# Minibinder against bacterial GTP cyclohydrolase 1

Target, GTP cyclohydrolase 1: MEQIDKQKIADAVKVILEAVGENPDREGLIDTPMRVARMYEEVFAGLKKDPSVHFDTIFEEQHEELVLVKDIRFSSMCEHHLVPFFGVAHVAYLPQNGRVAGLSKLARVVDDVSRRPQLQERITTTVAEIMMEKLKPLGVMVIMEAEHMCMTIRGVNKPGTKTITSAVRGAFKNDDKLRSEVLALIKHN

Starting minibinder, 67 residues: GLSEKAKRYAEIAKEIFYAYFKDDLEDEEHREMVRDMVEAQGRAEFDLPQEEIDKVVEIILDYIENN

Co-folded model of the target and the binder:
Amino acid sequence: MEQIDKQKIADAVKVILEAVGENPDREGLIDTPMRVARMYEEVFAGLKKDPSVHFDTIFEEQHEELVLVKDIRFSSMCEHHLVPFFGVAHVAYLPQNGRVAGLSKLARVVDDVSRRPQLQERITTTVAEIMMEKLKPLGVMVIMEAEHMCMTIRGVNKPGTKTITSAVRGAFKNDDKLRSEVLALIKHN
Amino acid sequence: GLSEKAKRYAEIAKEIFYAYFKDDLEDEEHREMVRDMVEAQGRAEFDLPQEEIDKVVEIILDYIENN
């Protein structure tokens, strides 16, 4: 796997600063190109990871009840303008055949998929599909709530407004009561 | 009429968006946000044609406003 080329990123950032009319050699900006490069190494760390490996180890338990992990914090970069969006993911599934994932693994999958140039709906769908394929549950329901910085920067008048995306698979597609149970648990403070 | 995919999506989506927007839809900006989210998800997850997306948006917004 190839590493992120930090020097190439830093050189590009310097060019961007020049193009917008700044002096990249001024004291406040002299270190900015490499700071951005180091930040991008962290922000895009998911590009070189396979998120599905988090389900290579599965617990066997006699647990057939709904599993919900809510308020999984995430951040990502919108692929349209490379501007951040951030929020929470809520991930639910119905185990079958004793296949149960460790709770931290759900958060790690979200993180690996999110640390890429992304669309919120693609993150939502990708997490649900990885879970269906690797955990083989009766169903999956993923909801993501996020604030997009492009809306905030461009004068969005209602701070805290969230974009909502969802992905529903298997038993959650046809069971209104199951979906309502998940929604009630997510909204319960 | 709507395809079975569009009907299924509308049933699922109206419940979710109601839970998140039931008290906020008087604002035209929020109505546009719901419209945009339905358009993005309907196209991405269900591959719906635009005319079905438009009908699903109406179903969802009407559901939120009347429940």

## The site

GTP cyclohydrolase 1 catalyses the first step of folate synthesis in bacteria. The patch considered here mixes strands, helices and loops. Its strands supply greasy side chains such as Met141, Ile143, Ile164 and Val168, together with the acid Glu145 and the stretch from Thr163 to Arg169. Its helices add Glu121, Thr125, Lys173, Asp176, Arg179, Leu183 and Lys187, and its loops add Lys158 and Thr161. A binder therefore meets oily ground broken up by charges of both signs.

The structures and binding effects below are all computed, and however plausible they look, none has been measured.

The binder residues discussed here lie on helix 1, on helix 2 and in the loop that follows helix 2. The model has no trustworthy placement for the starting design on the target, so early comparisons say little about contacts. Each variant is compared with the current lead, which at first is the starting design.

## Helix 1 and helix 2 over the strands

The first variant is F17W, in helix 1. From what the model says, F17W likely diminishes binding. Neither Phe17 nor Trp17 has a reliably placed set of contacts, so the result cannot be traced to a particular target residue. Both side chains are aromatic, but tryptophan is larger, and the extra bulk may be hard to accommodate. The lead keeps Phe17.

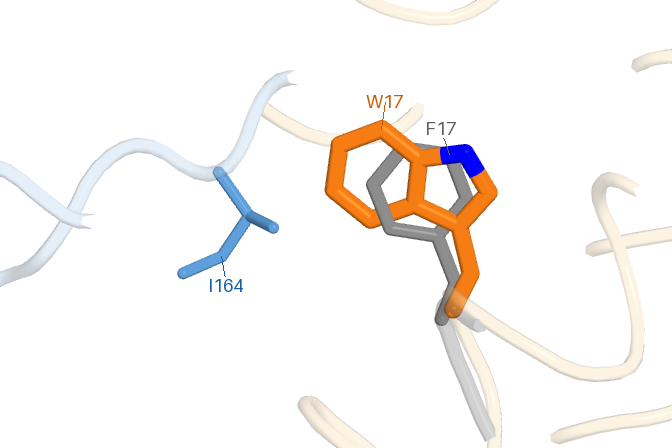
Close-up of F17W, with the old side chain gray, the new one orange and the target's Ile164 blue. Throughout, dashed lines are the polar contacts of just the one model drawn; only those that persist from model to model count as bonds in the text.

The next variant, E45W, is near the end of helix 2. According to the prediction, it binds the target worse than the current lead. The substitution trades a negatively charged side chain for a large aromatic one. Contacts are again unresolved before and after, so they explain nothing directly. One plausible reading is that an acid suits this position better than a bulky ring, given the basic residues in the patch. Glu45 stays.

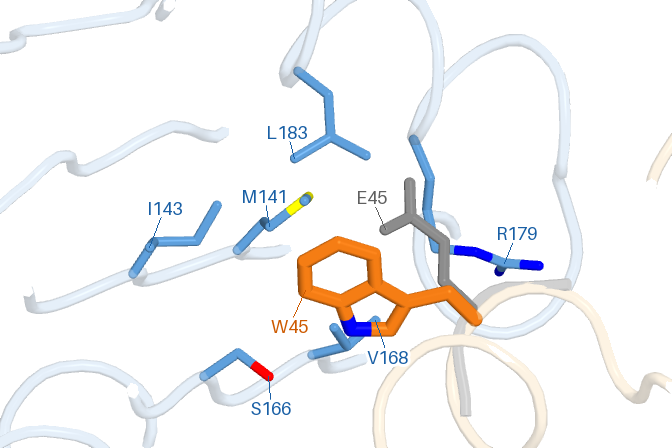
Close-up of E45W, with the old binder laid onto the new pose and the target's Met141, Ile143, Ser166, Val168, Arg179 and Leu183 drawn.

I12F returns to helix 1. Binding to the target is what is examined, and the predicted result is a loss relative to the current lead. Isoleucine and phenylalanine are both hydrophobic, so greasiness alone does not separate them; the larger, flat ring may simply fit less well. With no dependable pose for either version, that remains a guess. Ile12 stays.

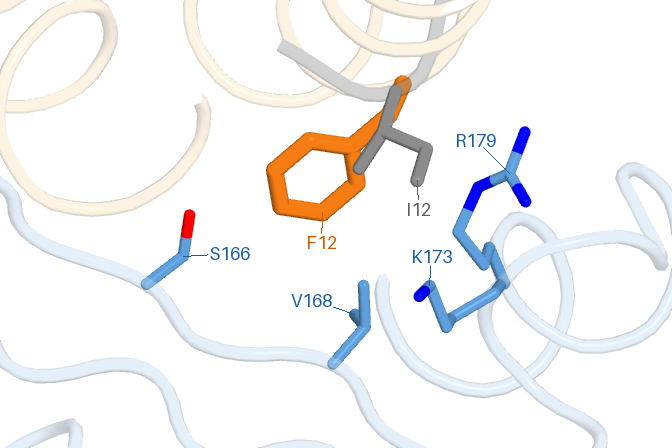
Close-up of I12F, with the target's Ser166, Val168, Lys173 and Arg179 drawn.

Q41N, in helix 2, shortens a side chain while keeping its amide. Under Q41N, predicted affinity for the target goes up, and by a large margin. The model now places the binder with confidence. Asn41 hydrogen-bonds to the target's Ser166, both to its backbone and to its side chain. What Gln41 did before is unknown, so the gain cannot be read as a simple exchange of contacts. Still, the shorter amide probably suits this polar spot on the strand better. Q41N is carried forward, and the current lead is now the starting design with Asn41.

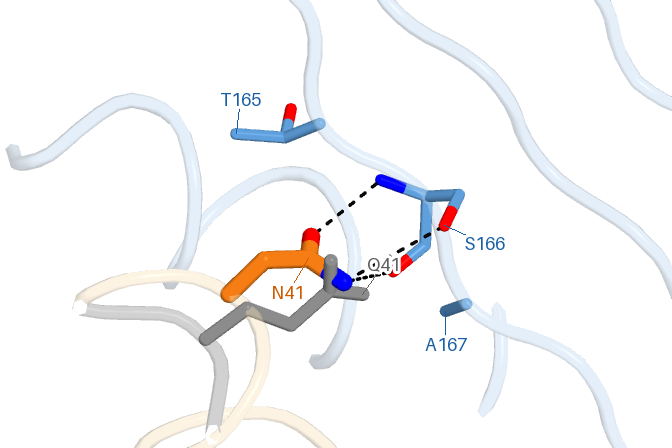
Close-up of Q41N, with the target's Thr165, Ser166 and Ala167 drawn.

## The face of helix 1

Y18F removes a hydroxyl from a helix 1 residue. From what the model says, Y18F likely has no real effect on binding. Tyr18 has no lasting contact with the target, and neither does Phe18, which fits a neutral result. The only change is some distance away, where the binder's His30 no longer rests against the target's Lys158. The substitution is not carried forward, and the lead keeps Tyr18.

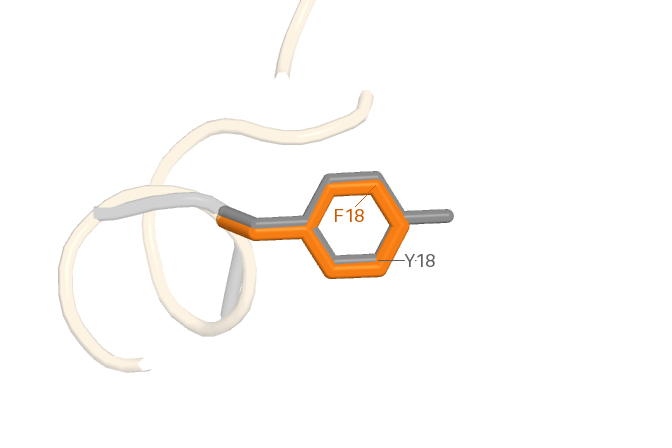
Close-up of Y18F, where no target residue is close enough to be drawn.

Y20I affects a neighbouring part of helix 1 that does touch the target. According to the prediction, the Y20I variant binds far worse than the current lead. In the lead, Tyr20 lies against the target's Ile143, Glu145, Ile164 and Lys187, and also hydrogen-bonds to Glu145. With Ile20, the model loses its confident placement altogether. Isoleucine can still offer a greasy surface, but it has no hydroxyl to bond with Glu145 and no aromatic ring, which probably accounts for much of the loss. Tyr20 stays.

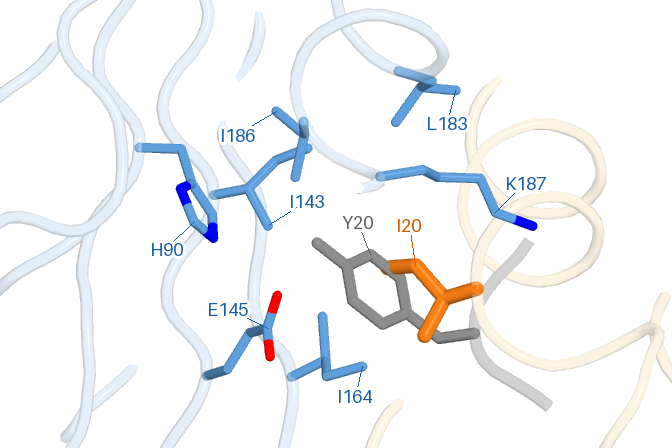
Close-up of Y20I, with the target's His90, Ile143, Glu145, Ile164, Leu183, Ile186 and Lys187 drawn.

I16L is about as conservative as a substitution can be. Binding to the target is examined again, and the predicted result is a large loss relative to the current lead. Ile16 nestles against the target's Met141 and Leu183, whereas Leu16 leaves the model without a confident pose. The two side chains match in size and greasiness and differ in where they branch, so shape is the likeliest reason. Ile16 stays.

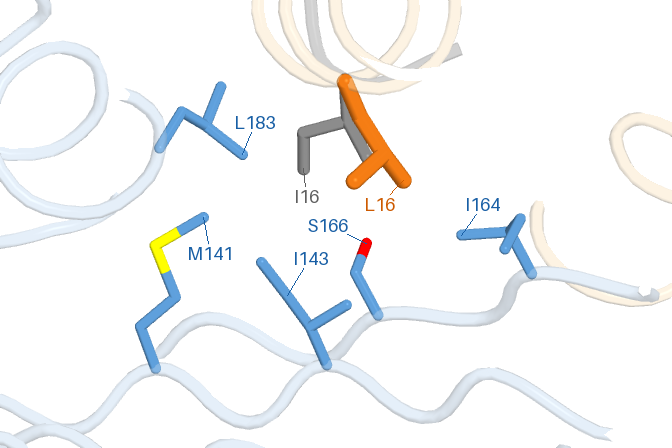
Close-up of I16L, with the target's Met141, Ile143, Ile164, Ser166 and Leu183 drawn.

E15S removes a negative charge from helix 1. Under E15S, predicted affinity for the target goes down. In the lead, Glu15 forms a salt bridge with the target's Arg179, hydrogen-bonds to the backbone and side chain of Ser180, and lies against Leu183. Ser15 keeps only a hydrogen bond to Arg179. Elsewhere, the binder's Asn41 and Glu45 gain hydrogen bonds, to the backbone of Ile164 and to Thr125, but Glu11 comes near the like-charged Asp176, and His30 and Met33 lose their packing on Lys158 and Met151. The loss of the charge pairing with Arg179 is the most likely cause. Glu15 stays.

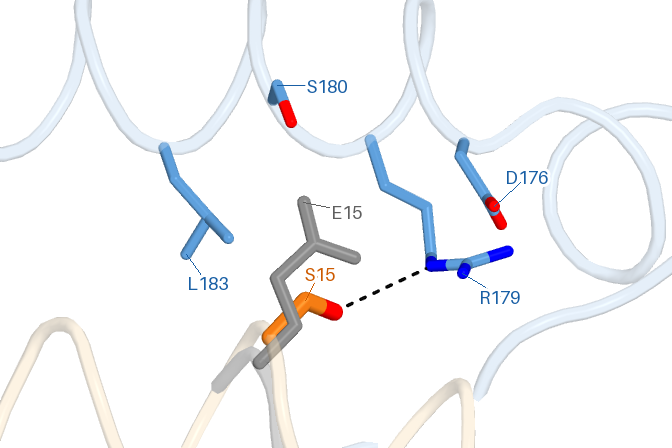
Close-up of E15S, with the target's Asp176, Arg179, Ser180 and Leu183 drawn.

## The loop after helix 2, and the start of helix 2

F46M is in the loop just after helix 2. From what the model says, F46M likely enhances binding. This happens even though Phe46 lies against the target's Lys173 and Met46 has no lasting contact. Other changes run both ways. Ala40 now touches Glu121 and Glu45 hydrogen-bonds to Thr125, while Glu45 loses its bond to the backbone of Val168, and Glu15 loses its bond to the backbone of Ser180 and its packing on Leu183. These contacts do not clearly explain the gain; perhaps the smaller, more flexible methionine lets the neighbouring helix settle. F46M is carried forward, so the current lead is Q41N/F46M.

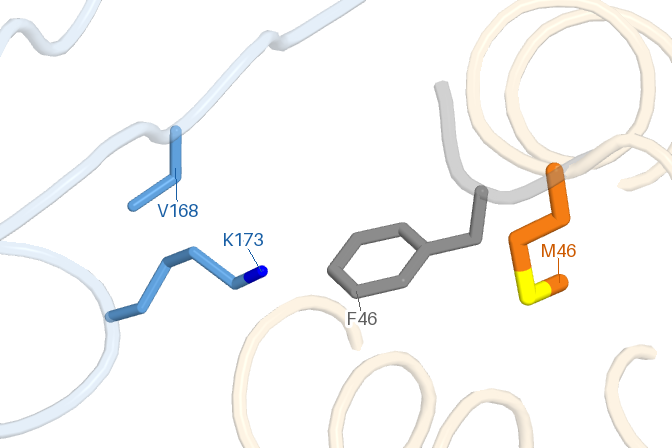
Close-up of F46M, with the target's Val168 and Lys173 drawn.

H30F is near the start of helix 2. According to the prediction, the H30F variant binds the target far worse than the current lead. His30 only grazes the target's Lys158 and Thr161, and Phe30 has no steady contact at all. Further away, Ile16 loses its packing on Ser166 and Glu45 its hydrogen bond to Thr125. So little contact at position 30 itself does not account for such a large drop, although a bulkier, fully greasy ring may be a poor fit here. His30 stays.

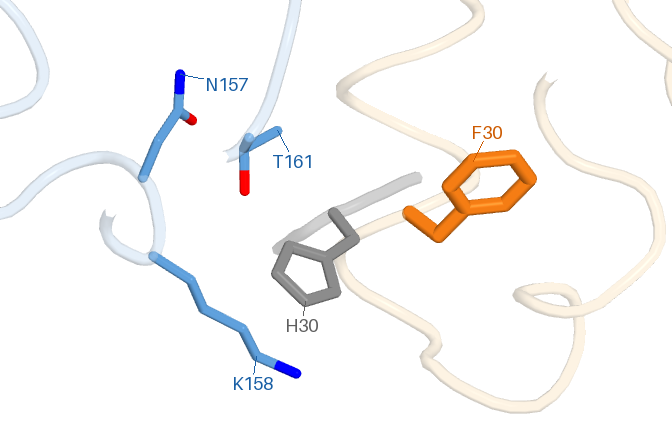
Close-up of H30F, with the target's Asn157, Lys158 and Thr161 drawn.

## Helix 1 beside the basic residues

I12D places an acid where the lead has a greasy side chain. Binding to the target is examined, and the predicted result is a large loss relative to the current lead. Ile12 packs against the target's Val168, Lys173 and Arg179; with Asp12, the model has no trustworthy pose. An acid might seem welcome beside a lysine and an arginine, but it gives up the hydrophobic contact, which probably matters more. Ile12 stays.

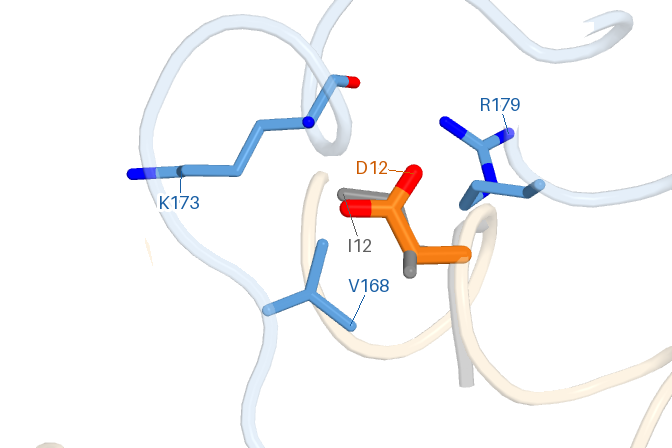
Close-up of I12D, with the variant laid onto the earlier design's pose and the target's Val168, Lys173 and Arg179 drawn.

Y18F appears again, this time on a lead that also carries F46M. Under Y18F, predicted affinity for the target goes up. As before, neither Tyr18 nor Phe18 has a lasting contact with the target, so the contacts do not explain the gain. They also do not show why the same substitution made no difference earlier, though the changed background may matter. Y18F is now carried forward, and the current lead becomes Q41N/F46M/Y18F.

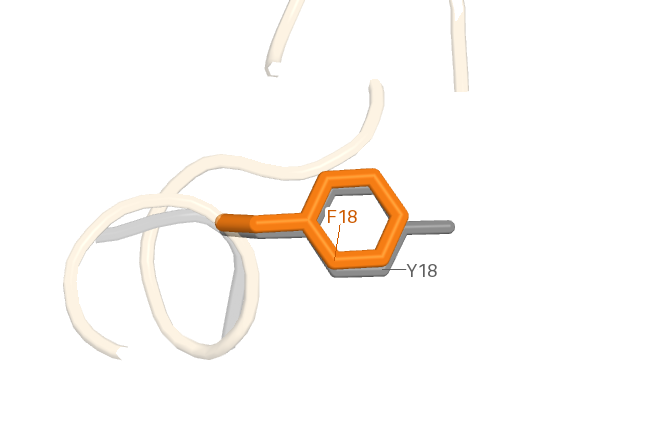
Close-up of Y18F on the later lead, where no target residue is close enough to be drawn.

## Helix 2 and the middle of helix 1

H30Y tests another aromatic at position 30. From what the model says, H30Y likely diminishes binding, and severely. His30 just brushes the target's Thr161, and Tyr30 has no steady contact. The binder's Tyr20 gains packing on Lys187, but Ile16 moves off Ser166, Ala19 loses a hydrogen bond from its backbone to Lys187, and Glu45 loses its bond to Thr125. Tyrosine has a polar hydroxyl that phenylalanine lacks, so greasiness alone is unlikely to be the problem; the larger ring is a better guess. His30 stays.

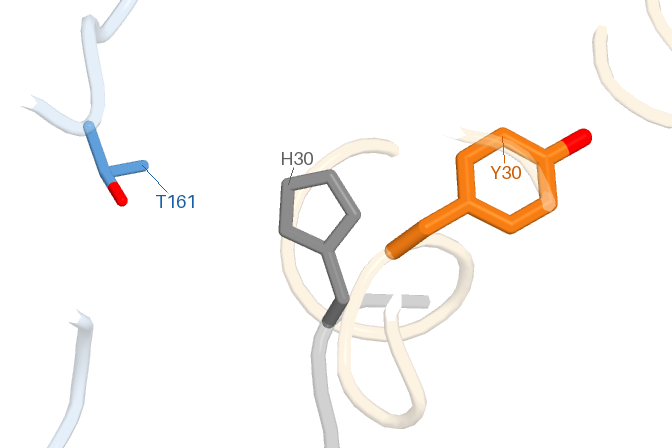
Close-up of H30Y, with the target's Thr161 drawn.

M37L swaps one greasy side chain for another in helix 2. According to the prediction, the M37L variant binds the target far worse than the current lead. Both Met37 and Leu37 pack against the target's Thr163 and Ile164. The visible difference is at Phe17 on helix 1, which loses its contact with Ile164. That seems too small to explain the size of the drop, so the cause stays open. Met37 stays.

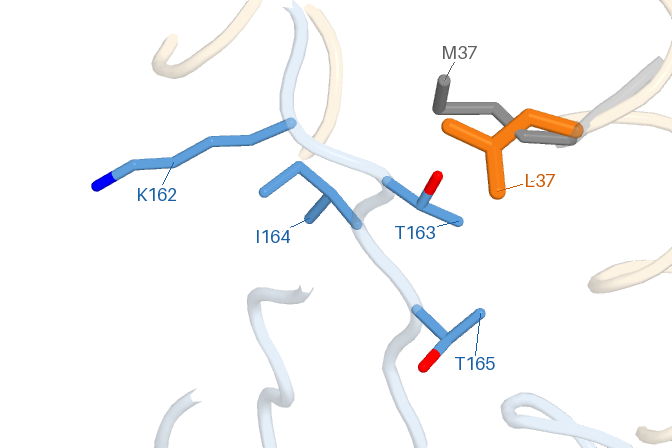
Close-up of M37L, with the target's Lys162, Thr163, Ile164 and Thr165 drawn.

I16N puts a polar amide in the middle of helix 1. Binding to the target is examined, and the predicted result is a large loss relative to the current lead. Ile16 sits against the target's Met141, Ser166 and Leu183, and Asn16 leaves the model with no confident pose. A polar side chain is probably a poor partner for Met141 and Leu183. Ile16 stays.

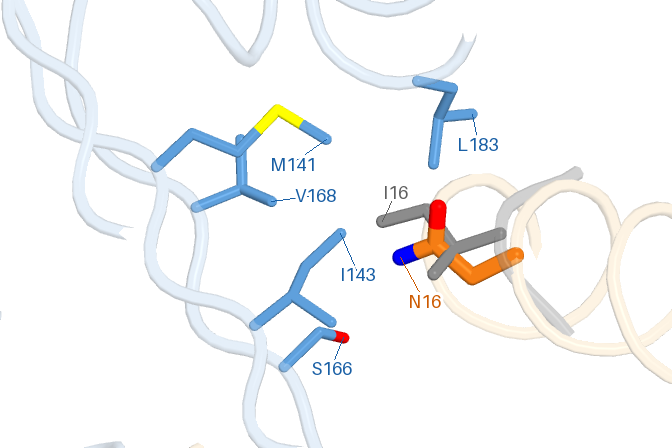
Close-up of I16N, with the variant laid onto the earlier design's pose and the target's Met141, Ile143, Ser166, Val168 and Leu183 drawn.

## The whole interface

The best design overall is Q41N/F46M/Y18F, predicted to bind far better than the starting design.

Final minibinder: GLSEKAKRYAEIAKEIFFAYFKDDLEDEEHREMVRDMVEANGRAEMDLPQEEIDKVVEIILDYIENN

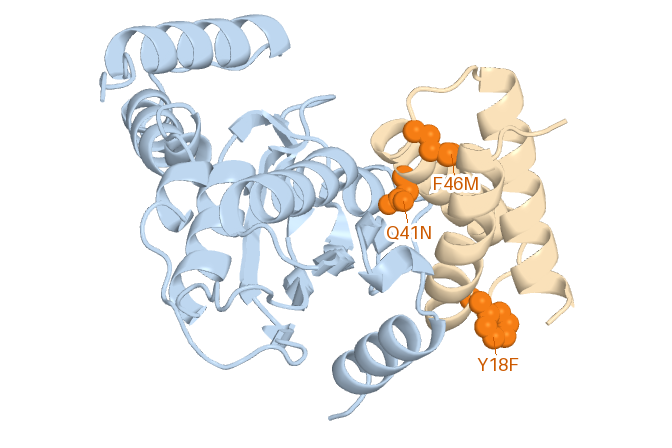
The whole final complex, with the target pale blue, the binder pale orange and the side chains that differ from the start shown as orange spheres.

## What this target wants from a binder

The predictions favor a greasy ridge on helix 1. Position 16 wants isoleucine against Met141 and Leu183, since both leucine and asparagine cost a great deal. Position 12 also favors isoleucine, beside Val168, over a larger ring or an acid. Position 20 favors tyrosine, which combines an aromatic surface with a hydrogen bond to Glu145. Phenylalanine at position 17 is preferred to tryptophan, though that comparison was made without a confident pose.

Around this ridge, charge and polarity need to match. Glu15 pairs with Arg179, and serine is a weaker substitute. Glu45 pairs with Arg169 and bonds to Thr125 in the final model, and tryptophan is disfavored there. At position 41, a short amide that reaches Ser166 is strongly preferred to the longer glutamine.

On helix 2, methionine at position 37 is favored over leucine, and histidine at position 30 over phenylalanine or tyrosine, for reasons the contacts do not settle. Positions 46 and 18 show that a residue without lasting contact can still matter: methionine is favored at 46, while phenylalanine at 18 helps only on the later lead. What the predictions advise against is added bulk at positions 12, 17 and 30, polar or charged side chains in the greasy ridge, and the loss of the acid facing Arg179.